Interviewer: The target is the chemotaxis protein CheW from Mesoaciditogaceae: MTVKAPEKPFEILGLIINDREYAVDIEMVELIVETPEIAKVPNSKDFLKGVMNLRGRIVPVVDTKKLTKSSGKESNPNSNIVITRIEDNEVGFLVDSVTEVMWVKPDEFDTTLKIDGSSYVKGVIMKGNRLLSFLDLAKIVKDEIDSNI

The starting design is a 93-residue minibinder: QRKFSDIEEEKEFEEIIEEIERVAGSDNPEFLRFLIRTFILVSDPENKEELLDILVDMIDNGEFEKLLRNDRRDQRAMTKKEILERFREEREQ

Co-folded model of the target and the binder:
């Protein structure tokens, strides 16, 4: 999932967070679920919404709105959680909605441009008139969930 | 120096599980193992007492009950295969 000079087309899942388009590497995605009850965990990291019970497994859920530094946005009662596996960590990412899966050619991805200024954005995907910020899920998990990596 | 997350002795981990079973009133040790490992991961507690404080707080404020509701097996989920089928070809044609 490195963004350094991809030489081949890669596939992403499009997301909406606070009315902005984001993208994640589809290879890391396992499931999309409708947002269940999320239990808050005392003393957890700032970006953690809480934990959820996913078919008998306990999965941490990341609040993507805190990662993207978006403000003043409307709540979304129909949110989804994108369940990912990154190394041995199963992690959910709370998003407003999922849009589409698309192929991205290397010349459509710019690692030097960042729209929202978040340190978790690795670059911008340019698809016609659309700009999608590419989220580095591995870095998010390493920094916010499993700092021992 | 030695963090709680560095517990390597299975005996110490089992003692923690037994104590949490008593406090939580749960009889599902596999669920508690997932819970404890996830709490260690996301909260990075310094010791067993801090881990127990987290659990007690969640029991007292009703958050732990959210995890116990067993109808999670009926969760609506879209697998990667279904994601690809629904979102990939239809939008680009």

Where does it sit?

Designer: Its second helix lies across target Ile58 and Pro60, while its fourth meets target Ala39, Val51 and Met52. A short strand pairs with target Ile32, and the last helix reaches target Val101. All structures and outcomes here are computed predictions, so real binding may differ.

Interviewer: Does the first candidate, with binder mutations L67Y/Q75Y, favour or disfavour binding?

Designer: It is predicted to disfavour binding strongly. Binder Leu67 originally nestles against target Ala39, Val51 and Met52, while binder Gln75 hydrogen-bonds to the backbone of target Asn53. The candidate has no reliable pose, so its contacts cannot explain the loss.

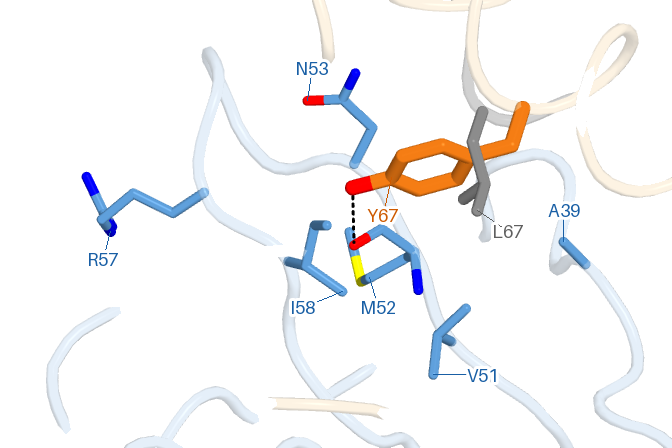
L67Y near target Ala39, Val51 and Met52, with the old side chain gray, the new one orange and target residues blue. These views use one predicted model apiece and draw its polar contacts as dashes; the description keeps to bonds found in a majority of the models.

Interviewer: Is the binder worse with F34Y/E50W than it is at the start?

Designer: Yes, it is expected to bind worse. Tyrosine keeps phenylalanine's contacts with target Arg57 and Ile58, while tryptophan finds no steady partner. Binder Ser43 also loses its hydrogen bond to target Pro42, which may contribute.

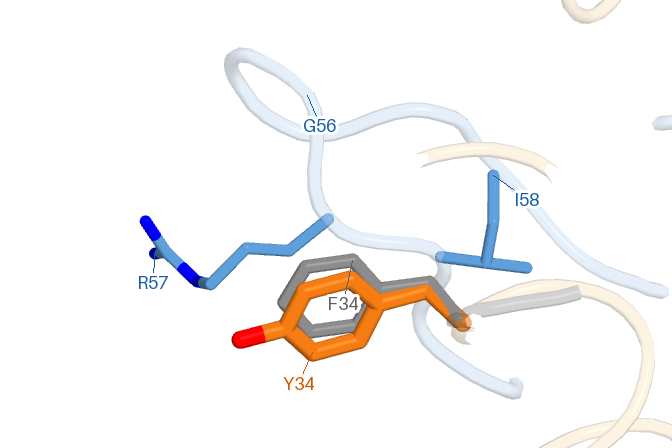
F34Y beside target Arg57 and Ile58.

Interviewer: Suppose L35F/S43R were present. Would the binder be poorer?

Designer: Yes, a poorer one in the prediction. Arginine keeps serine's bond to target Pro42 and adds packing. But phenylalanine only grazes target Ile58, where leucine rests firmly, and binder Met58 leaves target Val41. Larger side chains need not pack better.

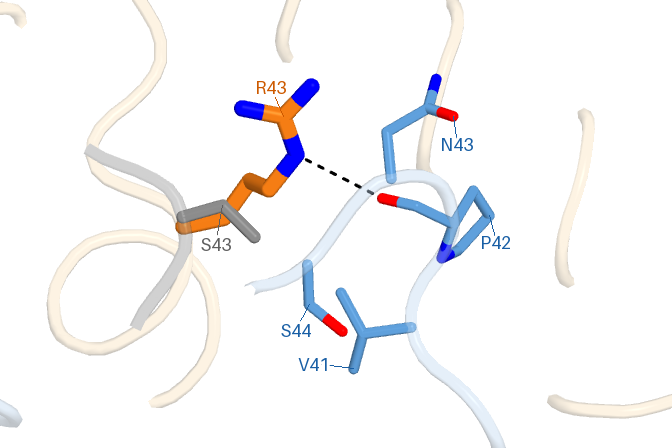
S43R beside target Val41, Pro42 and Asn43.

Interviewer: How would you sort F34W/E63S: stronger, weaker or no change?

Designer: Weaker, as modelled. Tryptophan retains phenylalanine's partners, but the short serine gives up glutamate's packing and hydrogen bond at target Lys40. Binder Lys66 also leaves target Ala39, suggesting that this patch loosens.

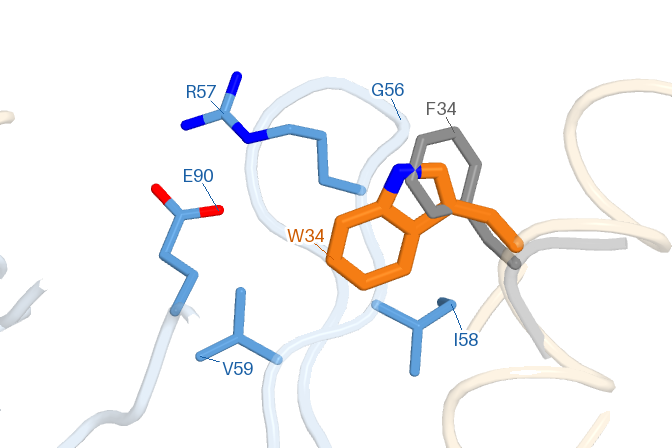
F34W near target Arg57 and Ile58.

Interviewer: Does L41R/S43T favour binding?

Designer: It favours predicted binding and becomes the best design so far. Leucine offers target Asp146 only packing, whereas arginine forms a salt bridge with it, lies against target Asn89 and pairs backbones with target Ser147. Threonine loses serine's bond to target Pro42. Charge pairing plausibly helps, though the two mutations are not separated. Both carry forward.

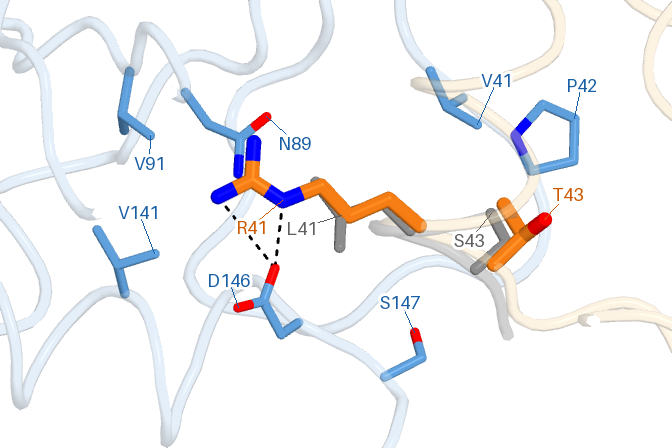
L41R/S43T among target Pro42, Asn89, Asp146 and Ser147.

Interviewer: Is R41S/R69K worse than that new best?

Designer: Yes, computed binding is worse. Serine bonds to the backbone of target Ile145 but cannot replace the salt bridge to target Asp146. Lysine, although still positive, loses arginine's bridge to target Glu37.

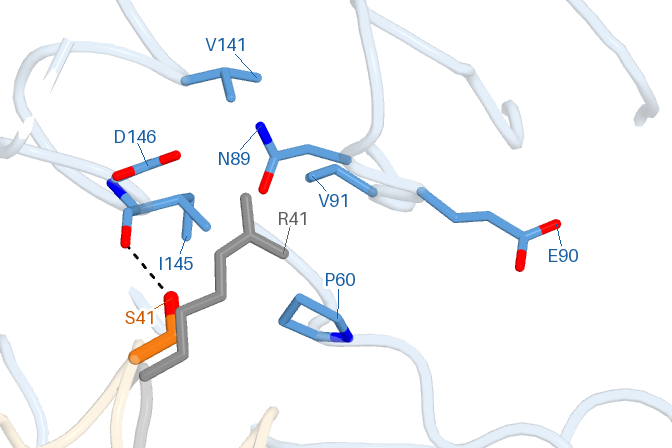
R41S near target Asn89, Ile145 and Asp146.

Interviewer: Would L67Y/I83M make a poorer binder?

Designer: Yes, a far poorer one is predicted. Binder Leu67 and Ile83 normally cover hydrophobic patches around target Val51 and Ile32, respectively. With the mutations, no dependable arrangement emerges to inspect.

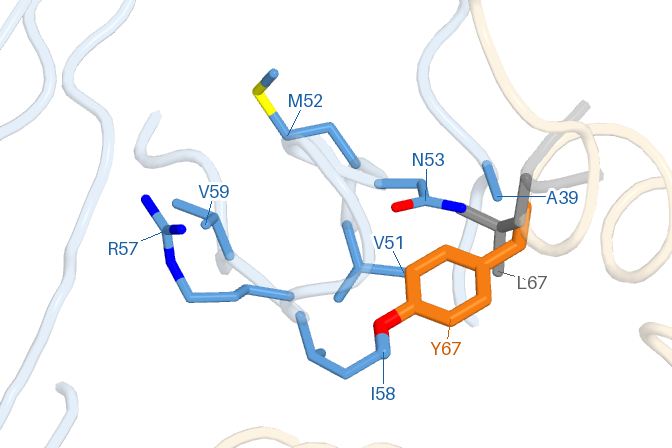
L67Y near target Ala39, Val51, Met52 and Ile58.

Interviewer: Is L35K/R69Q stronger, weaker or unchanged?

Designer: Weaker, by prediction. Lysine contacts target Gly56 and Ile58 more than leucine does, but binder Phe34 loses its packing nearby. Neutral glutamine also forfeits the salt bridge to target Glu37. Either loss could matter.

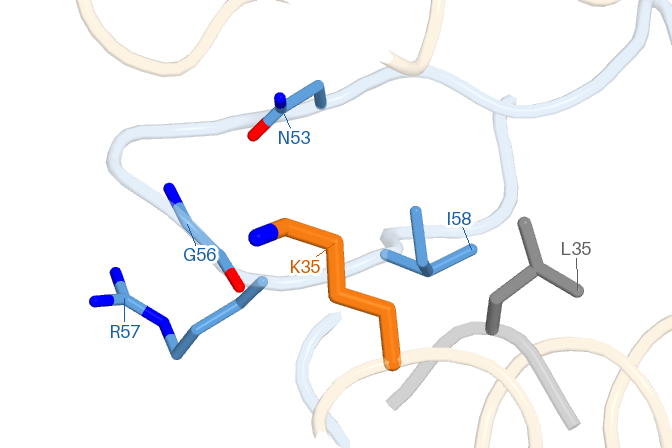
L35K beside target Gly56 and Ile58.

Interviewer: Does F34S/R72A favour or disfavour binding?

Designer: Neither, as modelled, so it is not kept. Serine trades the ring's packing for a hydrogen bond to the backbone of target Ile58. Alanine, replacing an unengaged arginine, touches target Leu54 and pairs backbones with target Asn53. These gains may offset lost bonds to target Ser147.

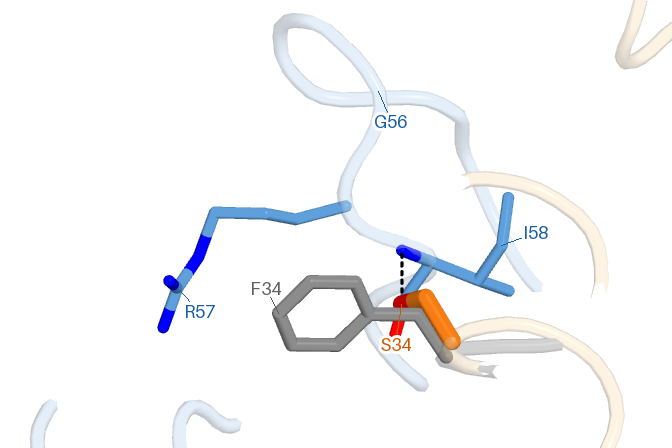
F34S beside target Arg57 and Ile58.

Interviewer: Is the binder worse after F31T/A77P?

Designer: Yes, it is expected to bind worse. Threonine keeps contact with target Ile58 and bonds to target Gly56, while proline presses against target Leu31, Val33 and Arg55, which alanine only brushes. However, the binder loses backbone bonds to target Ser147, perhaps outweighing those gains.

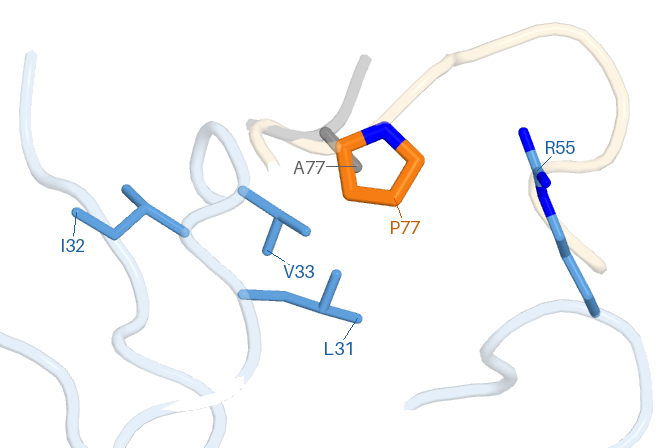
A77P near target Leu31, Val33 and Arg55.

Interviewer: Suppose it carries F34I/A77M. Is it poorer?

Designer: No, predicted binding is about as good as before, and the pair is not kept. Isoleucine holds target Ile58 but releases target Arg57. Methionine reaches further than alanine, settling against target Leu31, Val33, Leu54 and Arg55, which may balance packing lost elsewhere.

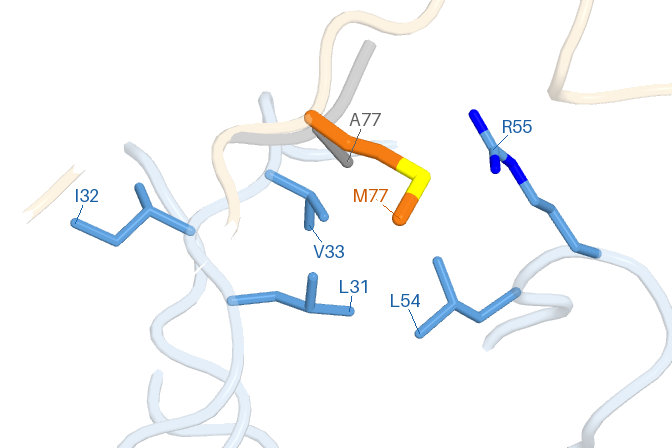
A77M among target Leu31, Val33, Leu54 and Arg55.

Interviewer: Where does E63Q/R91L belong: stronger, weaker or no change?

Designer: Weaker, in the prediction. Glutamine preserves the hydrogen bond to target Lys40 but not glutamate's packing there, and leucine loses arginine's contact with target Trp103. The backbone bonds to target Ser147 also disappear.

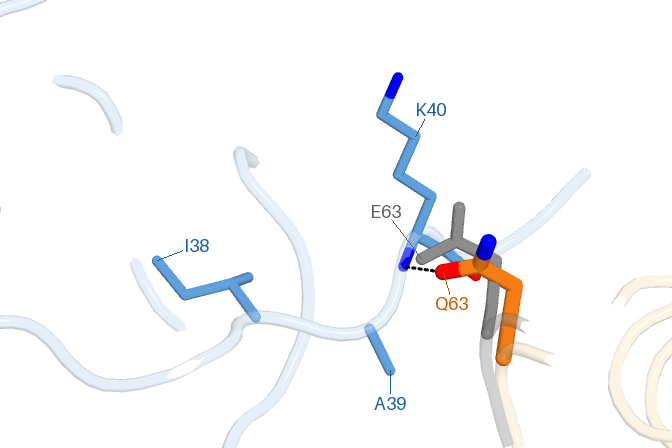
E63Q beside target Ala39 and Lys40.

Interviewer: Does N70Q/F87W favour binding?

Designer: It disfavours modelled binding. Glutamine keeps asparagine's bond to target Glu37 and adds one to target Asn53. Tryptophan covers the same target stretch as phenylalanine, Val98 to Val101, but loses the backbone pairing, possibly because its bulk shifts the chain. Bonds to target Ser147 go too.

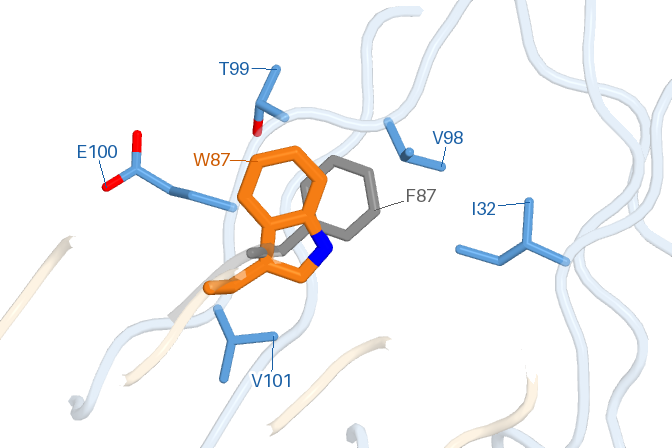
F87W along target Val98, Thr99, Glu100 and Val101.

Interviewer: Is T38I/K80Q worse than the best design so far?

Designer: Yes, it is predicted to bind worse. Isoleucine keeps threonine's packing but has no hydroxyl to bond to the backbone of target Ile58. Lysine bonds to the target backbone at Ile26, Glu27 and Val29, where carbonyls probably suit its positive charge. Glutamine misses target Glu27.

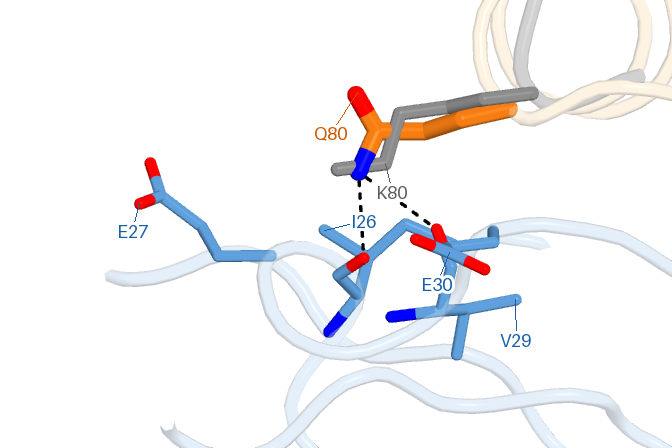
K80Q beside target Ile26, Glu27, Val29 and Glu30.

Interviewer: Would the binder become poorer with F31Y/Q75E?

Designer: Yes, far poorer, as computed. Tyrosine adds a hydrogen bond to target Asn53, but glutamate loses glutamine's bonds to the target backbone at Asn53 and Arg55, perhaps because a carboxylate cannot donate them. Binder Arg41 also loses its salt bridge.

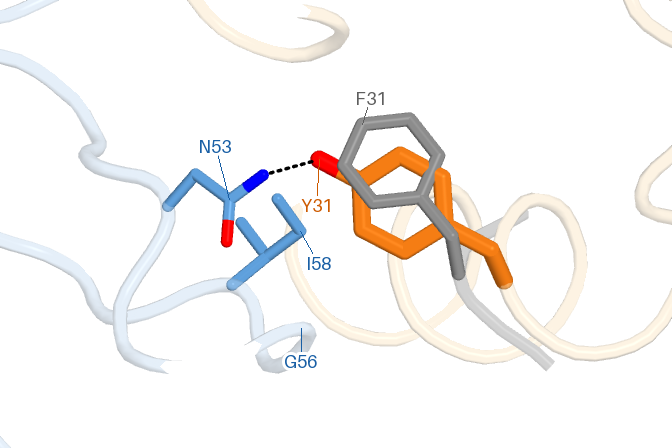
F31Y near target Asn53, Gly56 and Ile58.

Interviewer: Sort R41S/E50D: stronger, weaker or unchanged?

Designer: Weaker is the prediction. Serine again exchanges the bridge to target Asp146 for a bond to target Ile145, while aspartate loses only a glancing contact. Both serine candidates decline, which suggests that binder Arg41 matters.

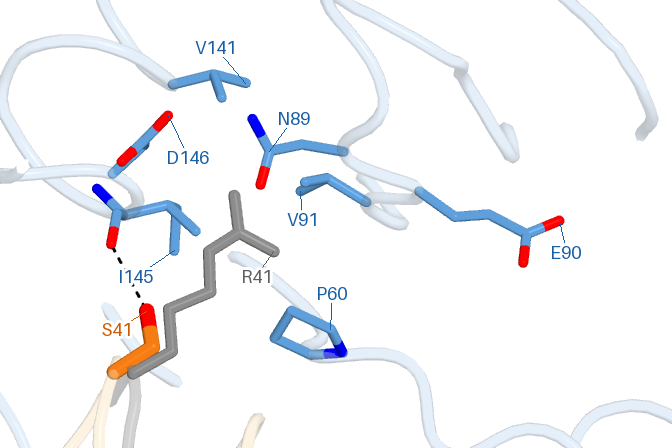
R41S beside target Asn89, Ile145 and Asp146.

Interviewer: Does K66L/L67Y favour or disfavour binding?

Designer: It strongly disfavours predicted binding. The new leucine loses lysine's contact with target Ala39. Tyrosine bonds to the target backbone at Glu37, Ala39 and Val51, but loses the original packing against target Val51 and the backbone bond to target Asn53. Every candidate containing L67Y falls sharply, so its ring may fit poorly, although it never appears alone.

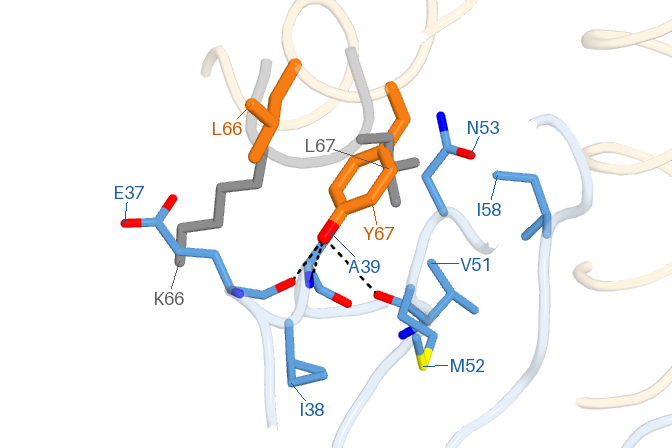
K66L/L67Y among target Glu37, Ala39, Val51 and Asn53.

Interviewer: Is the binder worse after F31M/P45V?

Designer: No, it is expected to bind better, and both mutations stay. Methionine rests against target Ile58 as phenylalanine does, and neither proline nor valine steadily touches the target. Binder Asp44 gains a hydrogen bond to target Ser147, while binder Thr38 and Val42 lose hydrogen bonds. The contacts do not clearly explain the improvement.

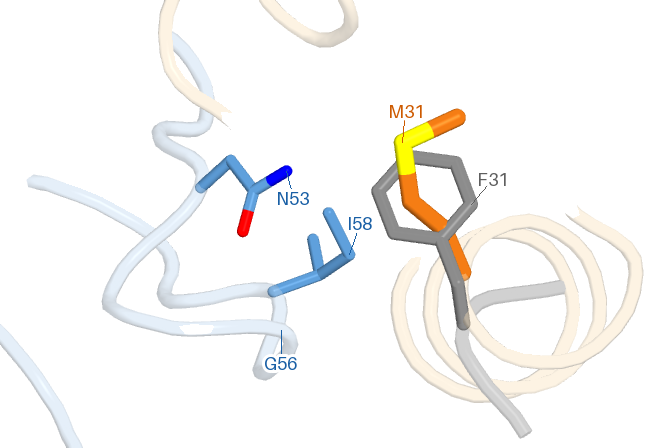
F31M near target Asn53, Gly56 and Ile58.

Interviewer: Which design is best overall?

Designer: The one carrying F31M/L41R/S43T/P45V, which has a confidently modelled interface and is predicted to bind better than the start: QRKFSDIEEEKEFEEIIEEIERVAGSDNPEMLRFLIRTFIRVTDVENKEELLDILVDMIDNGEFEKLLRNDRRDQRAMTKKEILERFREEREQ

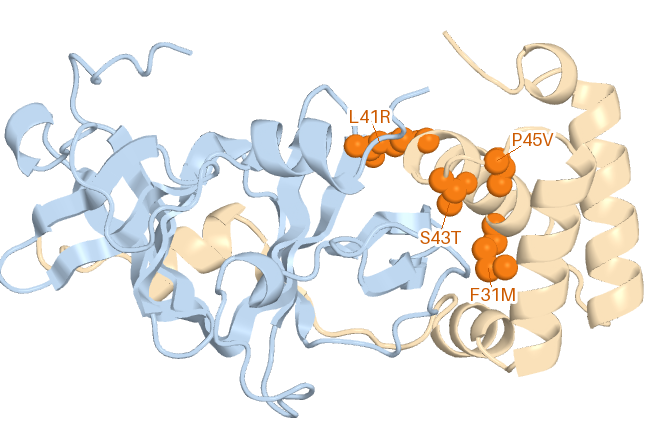
The final complex, with the target pale blue, the binder pale orange and the side chains of F31M/L41R/S43T/P45V as orange spheres.

Interviewer: What does this target want from a binder?

Designer: The predictions favour well-fitted hydrophobic side chains supported by polar contacts, though paired mutations make individual preferences tentative. Binder Leu67 suits the patch around target Val51, and binder Phe87 suits the strand around target Val101. Binder Met31, Leu35 and Thr38 cover target Ile58, while binder position 34 accepts serine or isoleucine in the pairs tried.

Among polar contacts, they favour binder Arg41 facing target Asp146 and binder Arg69 facing target Glu37. Binder Glu63, Gln75 and Lys80 engage the target backbone, and the end of the second helix bonds to target Ser147.

They argue most strongly against tyrosine at binder position 67 and the F31Y/Q75E pair, and also against giving up either of those salt bridges. Larger rings and extra hydrogen bonds tend not to improve predicted binding when established contacts are lost in exchange.